Client: The target is a putative endonuclease from Gammaproteobacteria.

Target sequence: MEKEAACQWHLYVIEMANGALYTGITTDVERRLAEHRAGRGAKALRGKGPLQLVYQQAVGDRGEALRLEAGVKRLSAQGKRRWMAERRVKA

Starting nanobody (VHH) sequence: QVKLQQSGGGLVQPGGSLRLSCAASESIRRFNQVGWYRQAPGNQRELVATIFSSGNIVYADSVKGRFTISRDNAKNTVYLQMNNLEPGDTAVYYCNLVLFSASVGIEDYWGQGTQVTVSS

Folding the sequences together gives this model.
């Protein structure tokens, strides 16, 4: 298996049913989202469904992912939405 | 305040090549990410290529094997070599430098954009 060579970290953002945002990092966004939806993920997301993945990006190694996650978490909800929109804007 | 100056865009025929440049007003070594995004009319902005401080490089699947990102730390410049261009590569290309951490938050700098047009 080439998991170690392809061990790419991602930052992702999930929108809860009430519009609140959750920021996380993982090596496999699809798997982690499934865990969250099944109630096996973060406690903060339990009972908050439906959960919608609204953003993800590759970030490199775990240290870089942790630093980006920390930076994004300092943003307000509106700040997160603006930051994401700059990277996913429809013209 | 970091200033970014882009150059190197233009009109090219399918199969052609262009090299984009993005010169920063200060050292690019301090940034966690240096890279390129693009946006075509009617589409979302998308990542093209990024160099992380670790040295790891990520490319969008649509450009792998055709585009190469590089940097020259002495000139504080990031490059995007674009080969075998296709009409689908037509977009405004933006360089992006990002510094992030718990202590800094996010410092996010964008170039002014440069048009790349691949016409038949």
């Amino acid at each position: 298996m080439e998991k170690e060579a392809a061990c790419q970290w991602h930052l992702y953002v999930i929108e809860m049913a009430n519009g609140a945002l959750y920021t996380g990092i993982t090596t496999d966004v699809e798997r982690r989202l499934a865990e969250h939806r099944a109630g096996r993920g973060a406690k903060a997301l339990r009972g908050k469904g439906p959960l919608q993945l609204v953003y993800q990006q590759a970030v490199g190694d775990r240290g870089e992912a942790l630093r980006l996650e920390a930076g994004v978490k300092r943003l307000s909800a509106q700040g997160k939405r603006r930051w994401m929109a700059e990277r996913r804007v429809k013209a | 305040q970091v200033k970014l100056q882009q150059s190197g865009g233009g009109l090219v025929q399918p199969g052609g090549s262009l090299r984009l440049s993005c010169a920063a007003s200060e050292s690019i070594r301090r940034f966690n990410q240096v890279g390129w995004y693009r946006q075509a009319p009617g589409n979302q902005r998308e990542l093209v290529a990024t160099i992380f401080s670790s040295g790891n490089i990520v490319y969008a699947d649509s450009v792998k094997g055709r585009f190469t990102i590089s940097r020259d730390n002495a000139k504080n410049t990031v490059y995007l070599q674009m080969n075998n261009l296709e009409p689908g590569d037509t977009a405004v290309y933006y360089c992006n430098l990002v510094l992030f951490s718990a202590s800094v938050g996010i410092e996010d700098y964008w170039g002014q954009g440069t048009q790349v047009t691949v016409s038949s």

Consultant: Every binding outcome here is computed from predicted structures, with nothing measured.

Client: Numbering each chain sequentially, what does S54T do in the binder?

Consultant: It is predicted to be tolerated, with no real change. In CDR2, serine and threonine alike only graze the target's Asp61 and Glu64, so the extra methyl group appears to add little. The starting design remains the parent sequence, on which mutants are built.

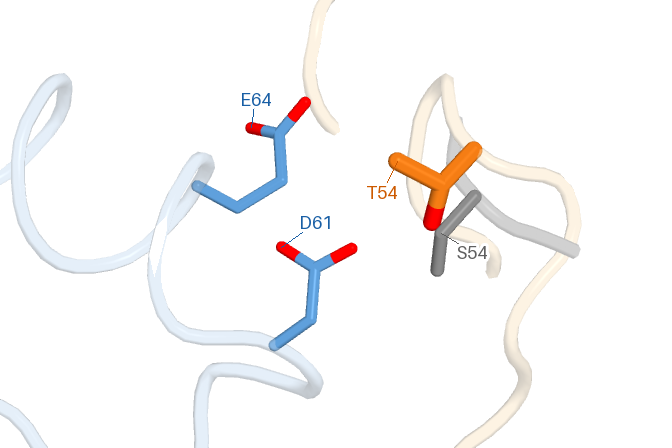
S54T beside target Asp61 and Glu64, with the old side chain gray, the new one orange and target residues blue. These views use one predicted model apiece and draw its polar contacts as dashes; the text counts only contacts that most of the models share.

Client: What about N32T+F52H?

Consultant: The predicted effect is negative. Binder Phe52 in CDR2 lies against target Val59, Gly60 and Glu64, while Asn32 in CDR1 skims target Glu64 and Arg67. The mutant cannot be placed reliably, so its contacts are unknown and neither mutation can be singled out.

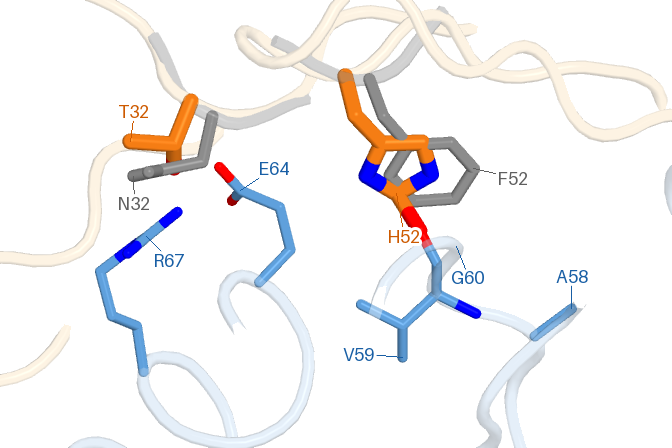
F52H and N32T with target Val59, Gly60, Glu64 and Arg67.

Client: And F52L+D108P?

Consultant: This pair is predicted to be severely damaging. It removes the binder's Phe52 ring and the salt bridge from Asp108 in CDR3 to target Arg87. Proline could also distort the loop, but there is no trustworthy model of the complex to show that.

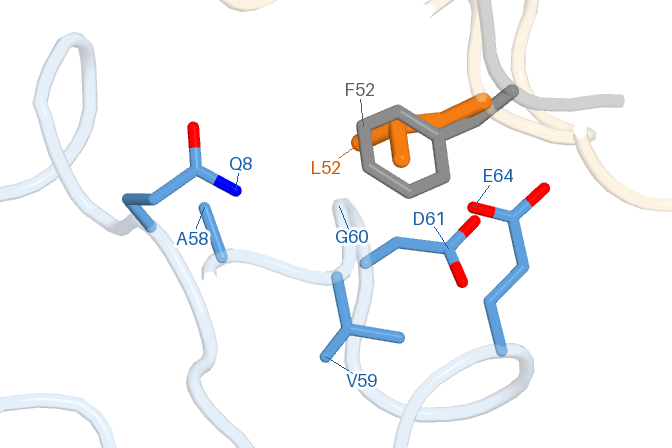
F52L laid onto the parent's pose, near target Val59, Gly60 and Glu64.

Client: How does S53N+D108T fare?

Consultant: It is expected to reduce affinity. Binder Ser53 hydrogen-bonds to target Glu64, and binder Asp108 pairs with target Arg87. Their replacements make only faint contact. Losing these bonds seems to outweigh any relief from removing a negative charge near the target's Glu86.

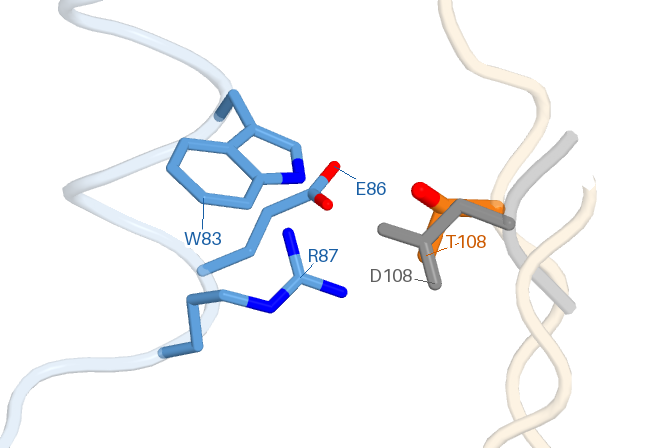
D108T with target Trp83, Glu86 and Arg87.

Client: What happens with V58I?

Consultant: The predicted effect is positive, and this mutant becomes the parent sequence. Both side chains at this CDR2 position rest on target Ala58. Isoleucine has an extra carbon and may cover that nonpolar spot more fully, although it gains no new partner.

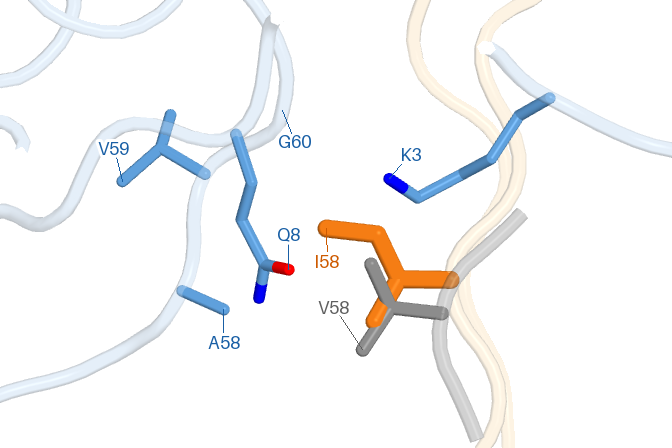
V58I with target Gln8, Ala58 and Val59.

Client: And I58S at the same position?

Consultant: That is expected to reduce affinity. Where isoleucine leans on target Ala58, serine makes no lasting contact. It is probably too short and polar for this patch.

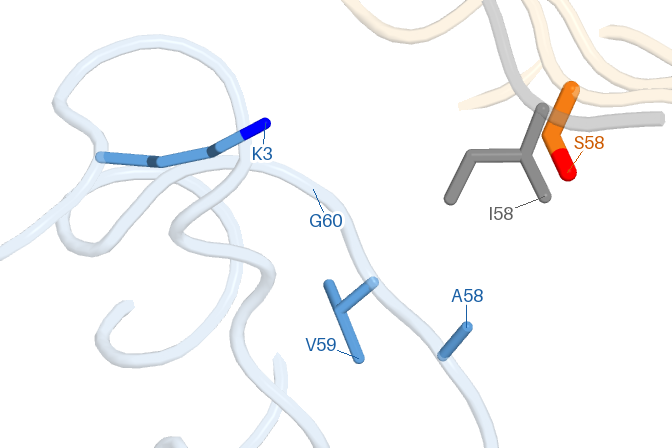
I58S with target Ala58, Val59 and Gly60.

Client: What of S54N+I58V?

Consultant: It is predicted to be damaging. In the current parent sequence, Ser54 has a backbone hydrogen bond with target Glu64, which Asn54 lacks. Valine still meets target Ala58, and binder Gln33 gains a hydrogen bond to target Gln57. Undoing V58I plausibly explains some of the decline, though S54N may contribute.

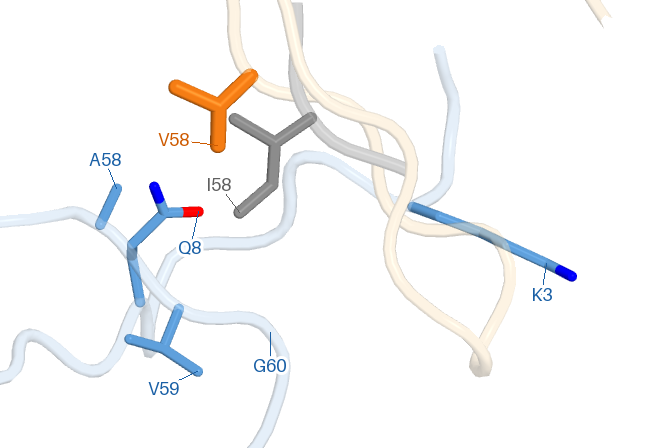
I58V with target Gln8, Ala58 and Val59.

Client: What does D108H do?

Consultant: The predicted effect is strongly negative, and no dependable binding arrangement emerges. Histidine cannot supply the negative charge that binder Asp108 offers target Arg87. As a lone mutation, it suggests that this salt bridge matters despite the nearby target Glu86, consistent with both earlier mutants that lose the aspartate.

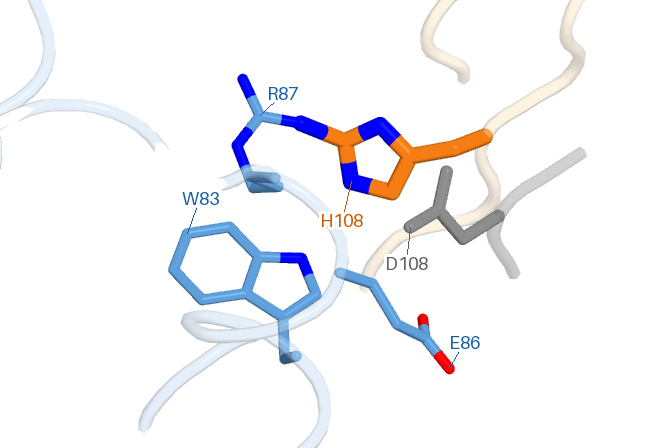
D108H with target Trp83, Glu86 and Arg87.

Client: How about F52T+S53R?

Consultant: The pair is expected to enhance affinity, and both mutations enter the parent sequence. The binder gives up Phe52's packing against target Val59 and Glu64, along with Ser53's hydrogen bond to that glutamate, and the new residues hardly reach the target. Those local changes do not explain the gain. Binder Ser54 does acquire a hydrogen bond to target Asp61, so CDR2 may settle more favorably as a whole.

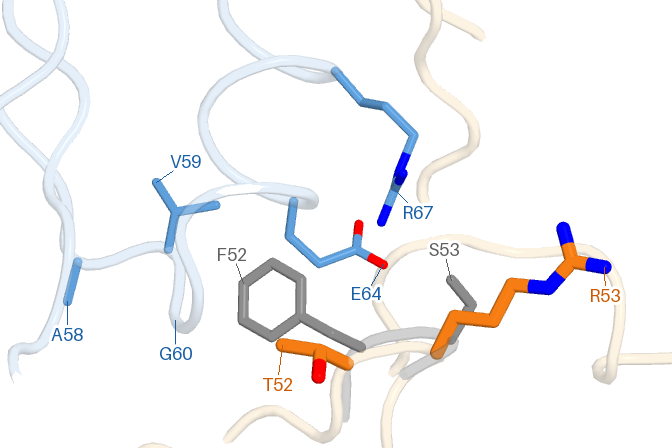
F52T and S53R with target Val59, Glu64 and Arg67.

Client: What is the prediction for I58L?

Consultant: Its predicted effect is negative. Binder Ile58 now spans target Ala58 and Val59, whereas leucine keeps only the alanine contact. The two side chains are equal in size, so the position of the branch appears to matter.

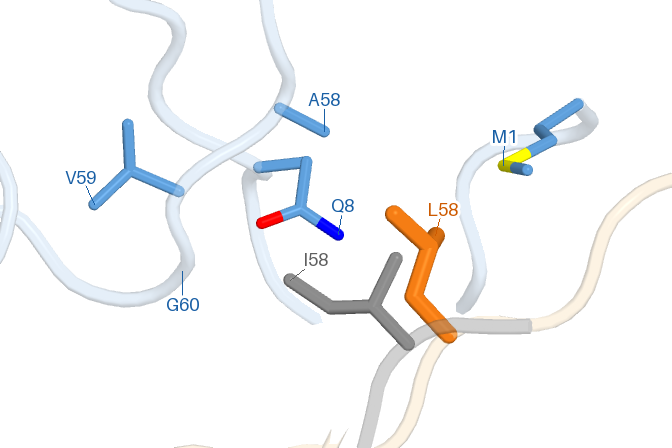
I58L with target Gln8, Ala58 and Val59.

Client: And S54K+A102D?

Consultant: This mutant is expected to reduce affinity sharply. Binder Ser54's hydrogen bond to target Asp61 gives way to a lysine near the like-charged target Arg67. Binder Asp102 keeps alanine's backbone bond to target Arg74. Meanwhile, target Glu64 gains hydrogen bonds from binder Thr52 and Asn56 but loses one from binder Asn32. Repulsion and the lost serine bond are plausible causes, though A102D may share responsibility.

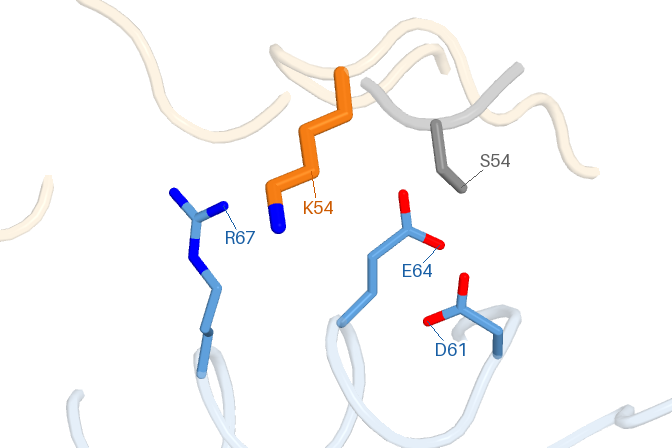
S54K with target Asp61, Glu64 and Arg67.

Client: What comes of F100L+I106Q?

Consultant: It is predicted to be highly damaging. In the binder's CDR3, Phe100 covers target Arg67 and Leu68, and Ile106 sits against target Gly71, Val72 and Trp83. A polar glutamine would probably suit that largely nonpolar helical surface poorly, but the mutant's placement is uncertain and the two effects cannot be separated.

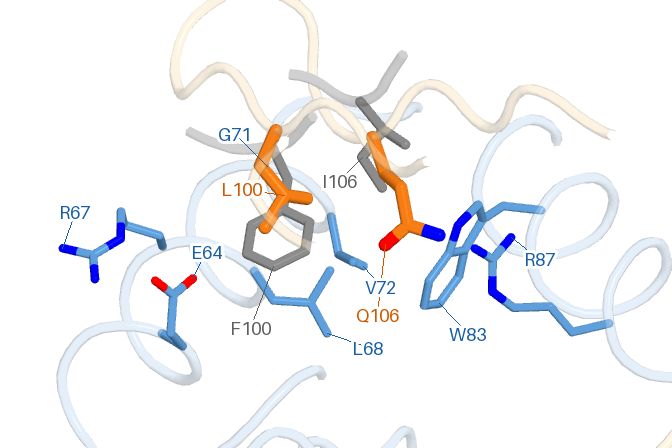
I106Q and F100L laid onto the parent's pose, with target Arg67, Leu68, Val72 and Trp83.

Client: What about S103M+G105R?

Consultant: A large negative effect is predicted. Binder Ser103 makes a backbone hydrogen bond to target Arg74, and binder Gly105 brushes target Gly71 and Arg74. The mutant yields no convincing complex. Added bulk, lost glycine flexibility or a positive charge near that arginine could each upset CDR3.

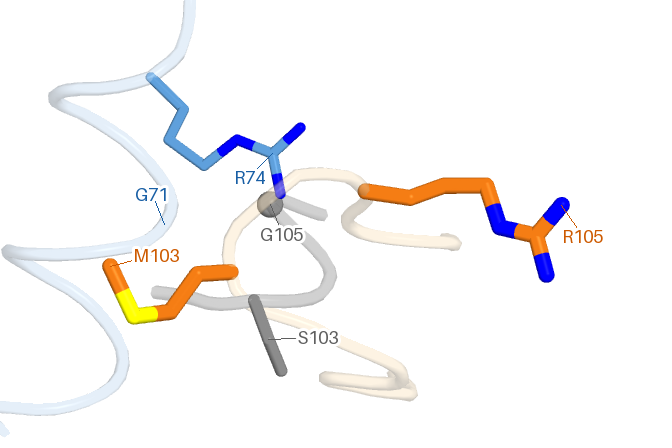
S103M and G105R laid onto the parent's pose, beside target Gly71 and Arg74.

Client: How does A102Y compare with the parent sequence?

Consultant: It is expected to reduce affinity. Tyrosine retains the backbone bond to target Arg74 and adds packing against target Arg67 and Ala70. Binder Ile58 and Phe100 also pick up target Gln8 and Glu64, respectively. These added contacts leave the decline unexplained.

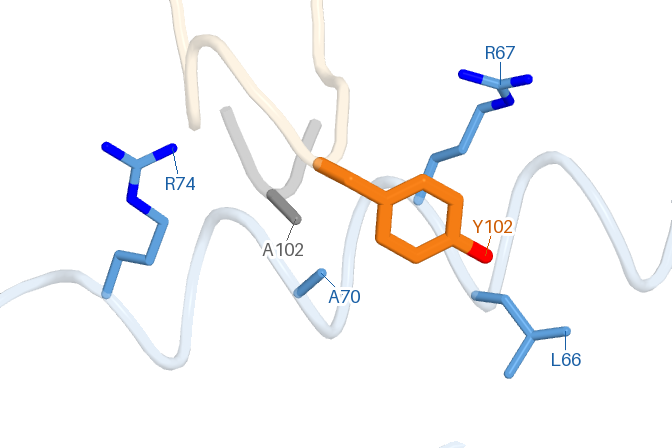
A102Y with target Arg67, Ala70 and Arg74.

Client: And S54Y?

Consultant: That mutation is predicted to be damaging. It trades serine's hydrogen bond with target Asp61 for packing against target Glu64. Binder Arg53 gains a salt bridge to that glutamate but also approaches the positive target Arg67. Since only threonine has proved neutral here, the site seems to prefer a small hydroxyl side chain.

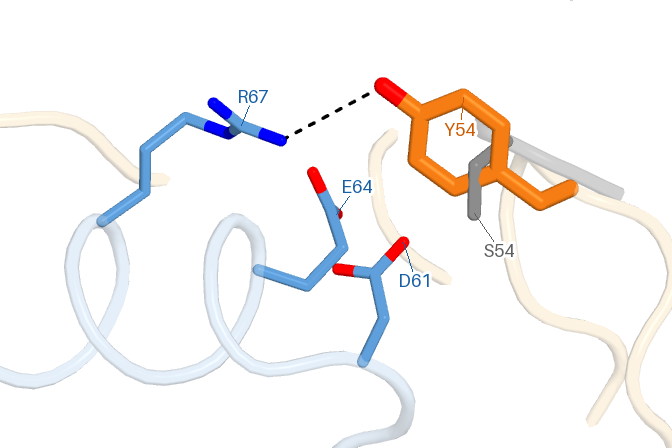
S54Y with target Asp61, Glu64 and Arg67.

Client: What does F100V+I106L do?

Consultant: It is predicted to be advantageous and becomes the parent sequence. Binder Val100 keeps the contacts with target Arg67 and Leu68 and adds Gly71. Binder Leu106 keeps target Gly71, Val72 and Trp83 and adds Leu75. Elsewhere, binder Thr52 and Ser54 gain contacts with target Glu64, while binder Asn32 and Ser103 lose hydrogen bonds and Arg53 nears target Arg67. The pair may fit the helical surface more snugly, but neither mutation can take the credit alone.

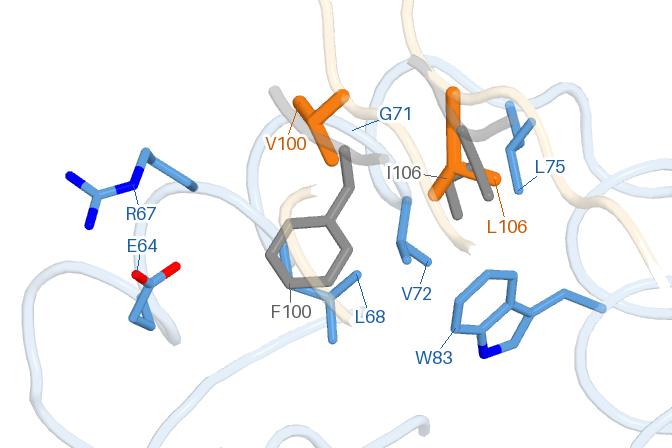
I106L and F100V with target Leu68, Gly71, Val72, Leu75 and Trp83.

Client: How does N32V fare?

Consultant: The predicted effect is negative. Binder Asn32 only skirts target Glu64 and Arg67, whereas valine presses against the arginine. Binder Asn56, however, loses its packing with target Asp61, so the change in CDR1 may unsettle CDR2.

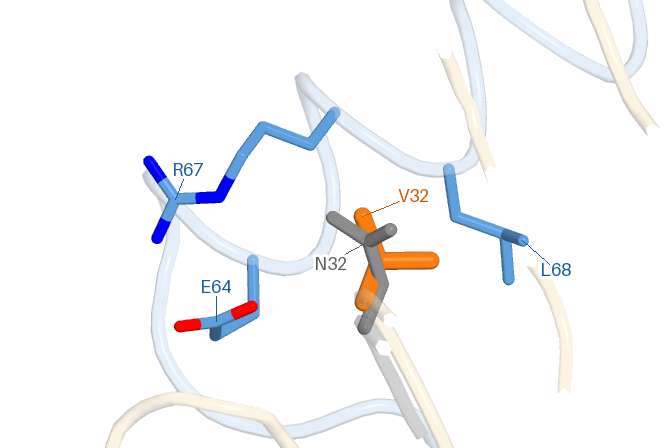
N32V with target Glu64, Arg67 and Leu68.

Client: What about T52R+S103R?

Consultant: This is expected to reduce affinity greatly. Binder Thr52 rests against target Glu64, and binder Ser103 lightly touches target Arg74. Two long, positive side chains might crowd the interface or repel the target's arginines, but the mutant's position is too uncertain to tell.

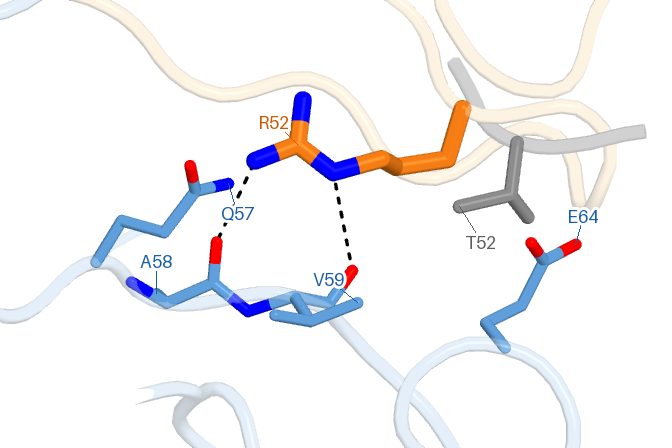
T52R with target Gln57, Val59 and Glu64.

Client: And V98M?

Consultant: It is predicted to be very damaging. Binder Val98 in CDR3 contacts target Trp83, whereas methionine reaches target Leu68 instead. Binder Asp108 gains a hydrogen bond to the tryptophan, but in CDR2, Ser54 loses packing with target Glu64 and Asn56 loses its bond to the backbone of target Asp61. The longer side chain may shift how the binder sits.

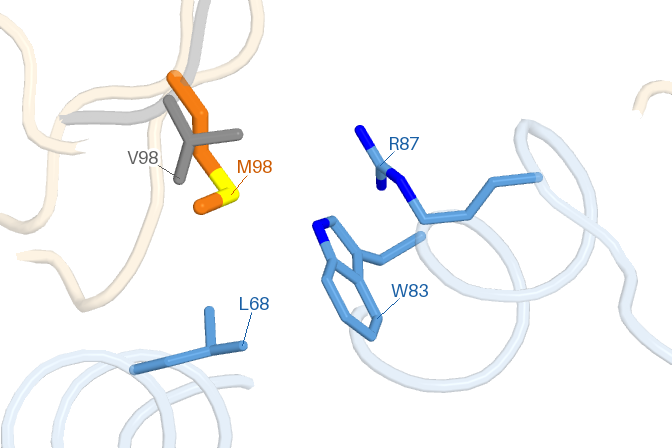
V98M with target Leu68, Trp83 and Arg87.

Client: Which design comes out best overall?

Consultant: The one carrying F52T+S53R+V58I+F100V+I106L. Together these mutations are expected to enhance affinity greatly over the start, although confidence in the modelled interface is only moderate.

Final sequence: QVKLQQSGGGLVQPGGSLRLSCAASESIRRFNQVGWYRQAPGNQRELVATITRSGNIIYADSVKGRFTISRDNAKNTVYLQMNNLEPGDTAVYYCNLVLVSASVGLEDYWGQGTQVTVSS

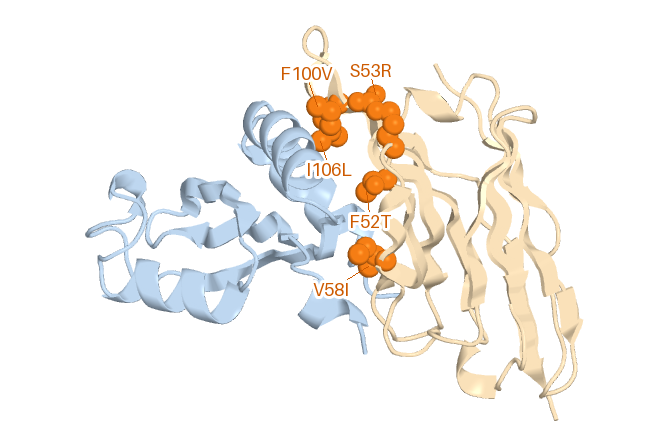
The whole final complex, with the target pale blue, the binder pale orange and side chains that differ from the start as orange spheres.

Client: What does this target want from a binder?

Consultant: The predictions favor compact, nonpolar CDR3 side chains against the target's helical patch of Leu68, Gly71, Val72, Leu75 and Trp83. On the binder, that means Val98 and the pairing of Val100 with Leu106. They also favor keeping binder Asp108 opposite target Arg87, and small residues around binder position 102, where the backbone bonds to target Arg74.

In CDR2, they favor isoleucine at 58 against target Ala58 and Val59, Thr52 together with Arg53, and a small hydroxyl residue at 54 facing the acidic target Asp61 and Glu64. Binder Asn56 also bonds to target Asp61, and framework Tyr37, Gln44, Arg45 and Trp110 meet the target from Glu86 to Lys90, though no mutant probes these positions.

The predictions disfavor replacing binder Asp108, as well as methionine at 98, serine or leucine at 58, valine at 32 and tyrosine at 54 or 102. Glutamine at 106 and positive charges at 52, 54, 103 or 105 also look risky, although that evidence comes only from paired mutations.